# A minibinder against a Bacillales glutathione peroxidase

A cysteine in a surface loop marks this site on a glutathione peroxidase from Bacillales, with an aspartate beside it and a methionine-bearing helix nearby. The starting design, a 70-residue minibinder, met this surface mainly with its first and third helices.

Target: MGIYNYLVKKPNGEILSMETYRGKTMLIVNTANQCDFTYQFEDLQKMYDKYGENNFVVLGFPCNQFGEQNPEDGAKTIKLCQINYGVTFPIFEIVQVNGEGTHPLFNYLKHEVDFREFGKANMQEKMLAESIIQIAPSFLDGRNIRWNFTKFLVDNQGNIVERFEPTDSQLDIEQAIEKIL

Starting binder: NDEEDVRKARSLLLWFIRLLLAADNSGQVEVAKRALTRRAKAEGFSDENIAFLTRMGLHVGAYLKRKRRQ

The two are predicted to dock like this:
């Protein structure tokens, strides 16, 4: 059962089992509307459009923990994503992804897949790491989500295949998707 | 090298944040942004990386100002 044991909530209050996505390849992303990475909504939408016929879905989970960059509630977040970035993939209710209030799905994701060292891959990641130090240095510890637009790729059998950091290239993410479709 | 890049990024970010925390209006923020651009260019940062550093610094500065008021 694994990932399919978890429940998620839509902004309208509807509770959904991850079973809904059984058999699909999933890209699970913590998002924020007011982040310097909001251009990634368009990139995510392009991936959703490109791979959707191959049983692929993007699942967005707004989160306000990284610099308070998603202060809106879930209903408003969805509307803003649709208006500003043309998002048509599912956006769920706002969640926490680090600390005591972490949504059970994100605790599962964080502990199920190995991931690379953060802070040195490129200049933007070096600058992002320094920004995190100023705001919430503990987010650089252990398996914590580092920032907005961290991504988990899940194969069609529910295995967590790879974690991508916000500063990983879209090309690398697309190549990973194509390998498991 | 990675250690030098991190040191430069840290120095520029902290300096820019201090200017932003001292700024009382949008004009002073614009002065701070121009100062960051000049210094980052002198340190060899690309236009793309200067833009990124500016956005990160503005975010961090705004966040820290909100936390001071709480």
């Amino acid at each position: 059962m694994g990932i399919y044991n978890y429940l998620v909530k839509k902004p309208n209050g509807e509770i959904l089992s991850m079973e809904t996505y059984r058999g699909k390849t999933m890209l699970i992303v913590n998002t924020a509307n007011q982040c310097d990475f909001t251009y990634q909504f368009e990139d995510l939408q392009k991936m959703y459009d490109k791979y959707g016929e191959n049983n692929f879905v993007v699942l967005g989970f707004p989160c306000n923990q990284f610099g308070e960059q998603n202060p809106e509630d879930g209903a408003k977040t969805i509307k803003l994503c649709q208006i500003n970035y043309g998002v048509t993939f599912p956006i769920f209710e706002i969640v926490q992804v680090n600390g005591e209030g972490t949504h059970p799905l994100f605790n599962y994701l964080k502990h199920e897949v190995d991931f690379r060292e953060f802070g040195k891959a490129n200049m933007q990641e070096k600058m992002l790491a320094e920004s995190i130090i100023q705001i919430a240095p503990s987010f650089l510890d252990g398996r914590n989500i580092r920032w907005n637009f961290t991504k988990f790729l899940v194969d069609n059998q529910g295995n967590i295949v790879e974690r991508f950091e916000p500063t990983d290239s879209q090309l690398d993410i697309e190549q990973a998707i194509e390998k498991i479709l | 090298n990675d250690e030098e890049d991190v040191r430069k990024a840290r120095s520029l970010l902290l300096w820019f944040i201090r200017l932003l925390l001292a700024a009382d209006n949008s004009g002073q923020v614009e002065v701070a942004k121009r100062a960051l651009t000049r210094r980052a260019k002198a340190e060899g940062f690309s236009d793309e990386n200067i833009a990124f550093l500016t956005r990160m610094g503005l975010h961090v500065g705004a966040y820290l100002k909100r936390k001071r008021r709480q």

Every structure and binding effect described here was computed, not measured. Each mutant was made from, and compared with, the best design so far, and all mutations were in the binder.

## 1. D5W and K67R

Asp5, in helix 1, lay against the target's Met123 and formed a salt bridge with its Lys126. Lys67, in helix 3, paired with target Glu68. What these mutations did to predicted binding was weaken it greatly. Trp5 kept only Met123, and Arg67 merely grazed Glu68. Losing salt bridges at both ends of the interface probably explained the drop.

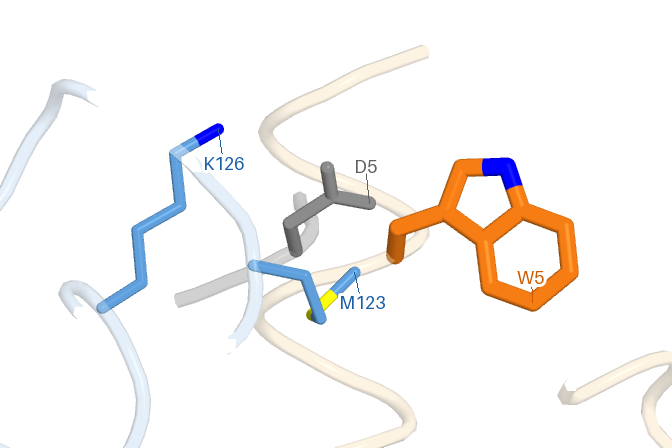
D5W beside target Met123 and Lys126, with the old side chain gray, the new one orange and target residues blue. Here and below, any dashes link polar atoms that lie close in one sampled model; the description keeps to bonds found in a majority of the models.

## 2. R10K, L13M and Y63G

In helix 1, Arg10 paired with target Glu130, and Leu13 touched Glu130 and Ser131. Tyr63, in helix 3, covered target Gly67, Glu68 and Ile135. The mutations made predicted binding much weaker, and the binder shifted. Lys10 kept the salt bridge, but Met13 only brushed target Met127 and Gly63 held nothing. Replacing a broad ring with helix-destabilizing glycine was a likely cause, though not isolated.

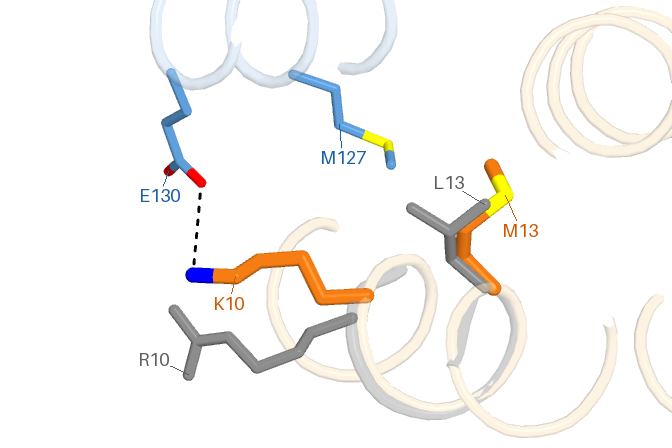
R10K and L13M near target Met127 and Glu130, with the old binder laid onto the new pose.

## 3. V60I and L64I

Both sites lay in helix 3, where Val60 sat against the target's Ser131, Gln134 and Ile135, and Leu64 skimmed Gln134. With this pair, the binder was predicted to bind worse. Neither isoleucine held Gln134, suggesting that even conservative changes of shape could loosen the fit.

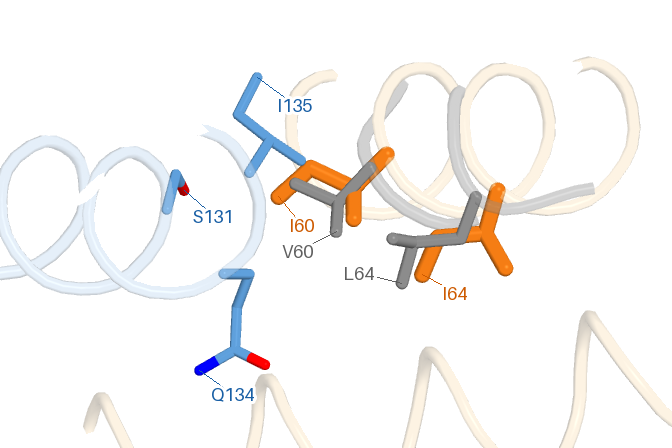
V60I and L64I beside target Ser131, Gln134 and Ile135.

## 4. I17L and H59F

Ile17, in helix 1, hardly reached target Gln134, while His59, in helix 3, hydrogen-bonded to target Gln69. The predicted effect was to strengthen binding, and this became the best design so far. Leu17 settled against Gln134, and Phe59 spread across target Gly67, Gln69, Ile135 and Trp147. The added nonpolar packing apparently outweighed the hydrogen bonds lost at binder positions 59 and 66.

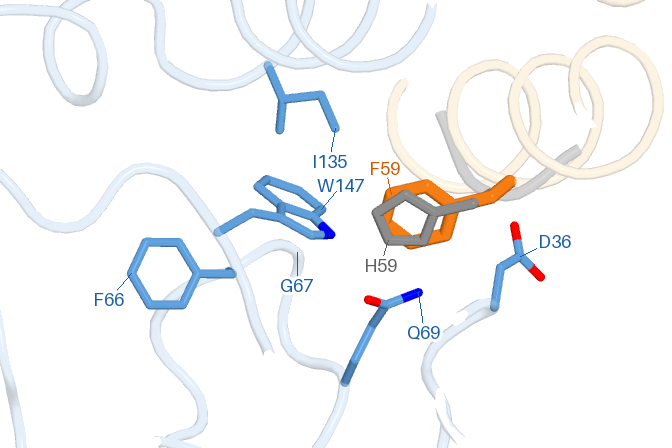
H59F among target residues including Gly67, Gln69, Ile135 and Trp147.

## 5. L14H and M56R

Leu14, in helix 1, brushed target Gln134, and Met56, in helix 3, rested on target Asp36. These mutations made computed binding far weaker. His14 had no lasting contact. Arg56 gained a salt bridge to Asp36, but the binder's Asp5 lost its hold on target Met123 and Lys126. A long, charged side chain in mid-interface may have disturbed how the binder sat.

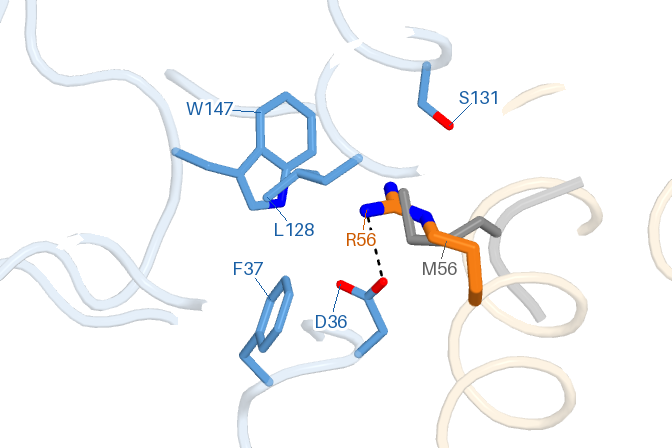
M56R near target Asp36, Phe37, Leu128, Ser131 and Trp147.

## 6. W15F, M56Q and F59K

Trp15, in helix 1, had no stable target contact. Met56 touched target Asp36, and Phe59 covered the patch around target Trp147. The binder ended up binding better in the prediction, and all three mutations were carried forward.

Gln56 hydrogen-bonded to target Asp36 and Ser131, Lys59 lay along target Cys35 and Asp36, and Phe15 stayed out of the interface. The binder's Arg66 also regained its hydrogen bond to the backbone of target Gly67. Polar side chains plausibly suited this acidic loop, but no single mutation could be credited.

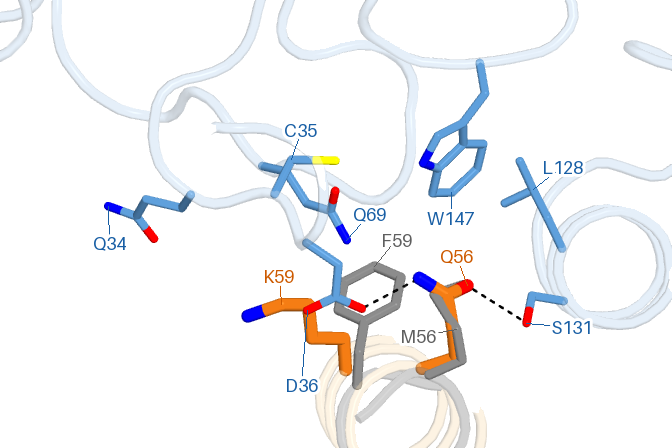
F59K and M56Q near target Cys35, Asp36, Gln69, Ser131 and Trp147.

## 7. E48D, F52I and L53V

Along helix 3, Glu48 grazed target Gln124, Phe52 contacted target Phe37, Gln124 and Met127, and Leu53 also met Met127. The predicted effect was a severe weakening of binding. Asp48 lost touch and Ile52 no longer reached Phe37. Val53 kept Met127, but the binder's Phe45 and Asn49 let go of it. The shorter side chains probably left this hydrophobic patch underfilled.

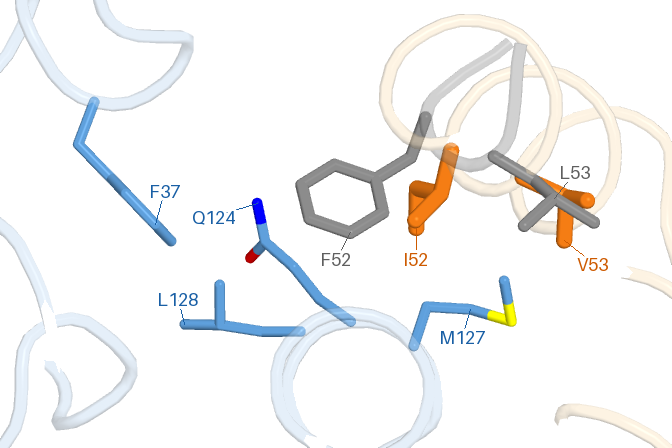
F52I and L53V beside target Phe37, Gln124, Met127 and Leu128.

## 8. L14D, K59R and L64E

Leu14 and Leu64 each skimmed target Gln134, and Lys59 ran along target Cys35 and Asp36. The mutations made predicted binding much weaker. Asp14 hydrogen-bonded to Gln134 and Arg59 to the backbone of target Gln34, while Glu64 remained marginal. However, the binder's Tyr63 and Lys67 both lost target Glu68. Adding acids to a binder facing an already acidic surface may have cost more than the new bonds returned.

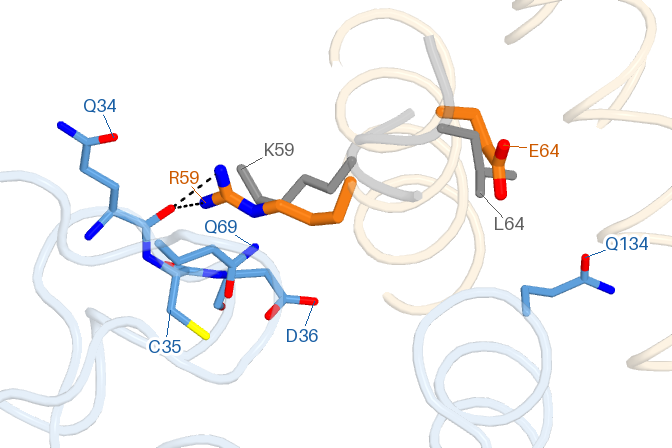
K59R and L64E near target Gln34, Cys35, Asp36, Gln69 and Gln134.

## 9. A9L and E48Q

Ala9, in helix 1, touched target Met127, and Glu48 lay at the fringe of target Gln124. The binder was predicted to bind about as well as before, and neither mutation was kept. Gln48 made no firm contact. Leu9 added target Lys126, but the binder's Val6 lost that residue and its Phe45 lost Met127, so gains and losses seemed to cancel.

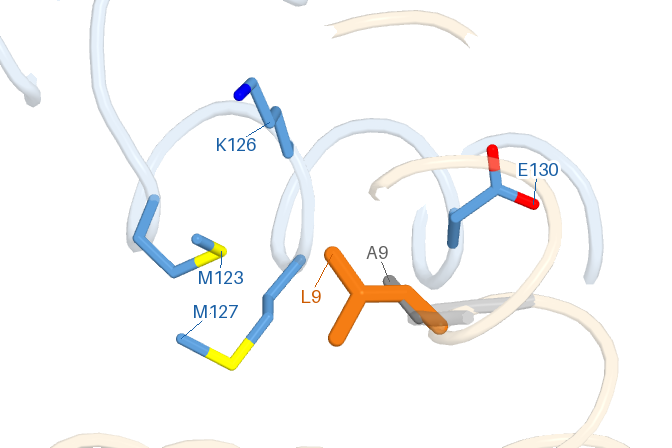
A9L beside target Met123, Lys126, Met127 and Glu130.

## 10. D5Y and A9R

Asp5 held target Met123 and Lys126, and Ala9 faced Met127 one helical turn along. What this pair did to predicted binding was weaken it sharply. The binder could not be placed reliably, so no new contacts could be read. Removing an acid and adding a base beside Lys126 might have turned attraction into repulsion.

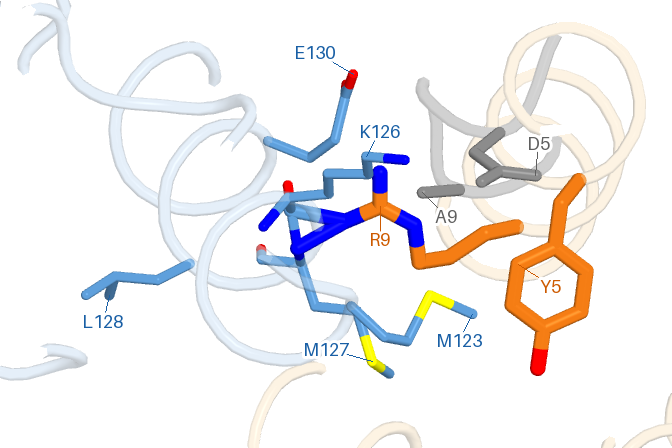
A9R and D5Y with target Met123, Lys126, Met127 and Glu130.

## 11. F52M and Q56L

Phe52 lay against target Phe37, Gln124 and Met127, and Gln56 hydrogen-bonded to target Asp36 and Ser131. The mutations left predicted binding little different and were not retained. Met52 preserved the ring's partners, while Leu56 exchanged hydrogen bonds for packing against target Met127 and Leu128. Position 56 thus appeared to accept either polar or nonpolar chemistry at moderate size.

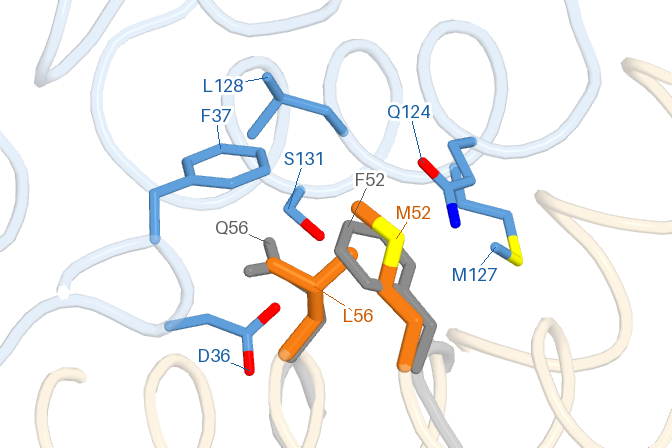
F52M and Q56L near target Asp36, Phe37, Gln124, Met127, Leu128 and Ser131.

## 12. A9I and S46K

Ala9 touched only target Met127, and Ser46, in the loop before helix 3, had no persistent target contact. The binder came out binding better in the model, making this the best design so far. Ile9 spanned target Lys126, Met127 and Glu130, the last of which Leu9 had not reached. Near the target's cysteine, the binder's Phe52 gained Asp36 as Gln56 and Lys59 released it, and Lys59 bonded to the Gln34 backbone. Fuller packing by Ile9 was the likelier cause, though Lys46, still out of contact, could have contributed indirectly.

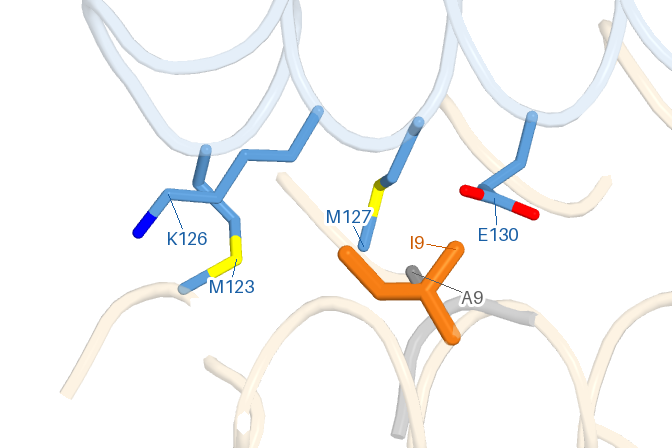
A9I beside target Met123, Lys126, Met127 and Glu130.

## 13. D5V and Q56Y

Asp5 still paired with target Lys126, and Gln56 hydrogen-bonded to target Ser131. The predicted effect was to weaken binding markedly. Val5 touched only target Met123. Tyr56 contacted target Asp36, Met127 and Leu128, while the binder's Phe52 lost Asp36 and Phe37. The missing salt bridge, crowding by the new ring, or both could have been responsible.

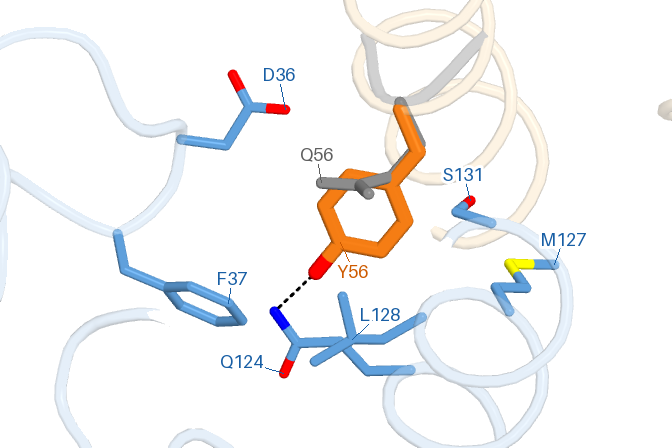
Q56Y among target Asp36, Phe37, Met127, Leu128 and Ser131.

## 14. D5M and L17H

Asp5 engaged target Met123 and Lys126, and Leu17 leaned on target Gln134. These mutations made computed binding far weaker. His17 kept Gln134, but Met5 retained only Met123, and the binder's Asp2 slipped off target Lys120. The lost charge pair again looked the more probable cause.

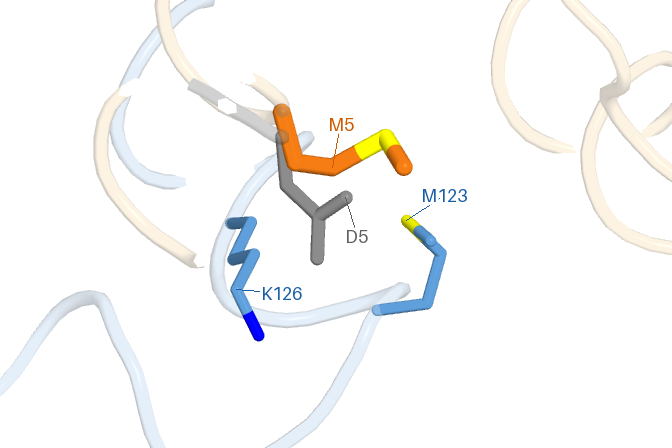
D5M beside target Met123 and Lys126.

## 15. D5L, L17K and F52Q

Asp5 bridged to target Lys126, Leu17 met target Gln134, and Phe52 contacted target Asp36, Phe37, Gln124 and Met127. The binder was predicted to bind much worse. Leu5 touched both Met123 and Lys126 without a salt bridge, and Lys17 scarcely reached Gln134. Gln52 bonded to the Gln124 backbone but gave up Asp36 and Phe37. Each mutation removed something, so the damage may have been shared.

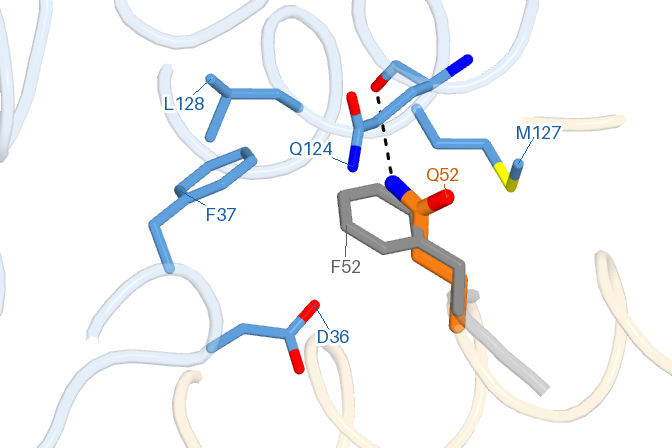
F52Q near target Asp36, Phe37, Gln124, Met127 and Leu128.

## What this target wants from a binder

The best design overall was mutant 12, carrying A9I, W15F, I17L, S46K, M56Q and H59K. It had a confidently modelled interface and was predicted to bind far better than the start.

Final binder: NDEEDVRKIRSLLLFFLRLLLAADNSGQVEVAKRALTRRAKAEGFKDENIAFLTRQGLKVGAYLKRKRRQ

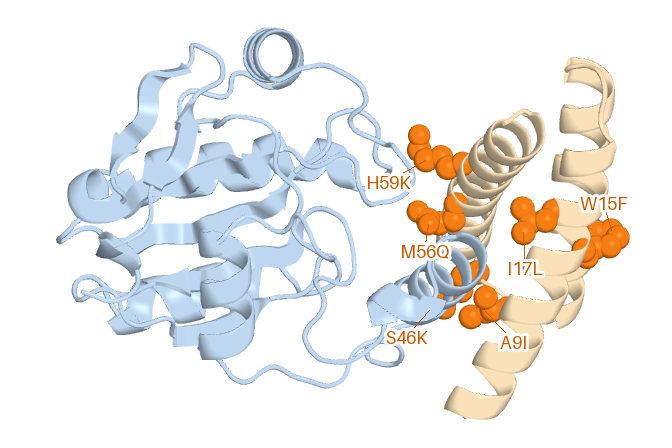
The final complex, with the target pale blue, the binder pale orange and the side chains that differ from the start as orange spheres.

The predictions favored a hydrophobic center around target Met127, supplied by the binder's Ile9, Phe45, Phe52 and Leu53. Position 52 did best with a side chain long and nonpolar enough to reach target Phe37, such as phenylalanine or methionine. Further along, binder Leu17, Val60 and Tyr63 covered the surface around target Gln134 and Ile135.

Around that center, the predictions favored complementary charges: binder Asp2 and Asp5 against target Lys126, Arg10 against target Glu130, Arg55 against target Asp36, and Arg66 and Lys67 against target Glu68. Near the target's cysteine, they favored a medium-sized residue such as glutamine at binder position 56, together with lysine at 59.

The clearest warning concerned Asp5, since every mutant replacing it was predicted to bind far worse, although it was never changed alone. Also disfavored, always in combination, were arginine at binder position 9, arginine or tyrosine at 56, acids at 14 and 64, and shorter side chains at 52, 53 and 63. New hydrogen bonds and salt bridges did not rescue mutants that gave up established contacts elsewhere.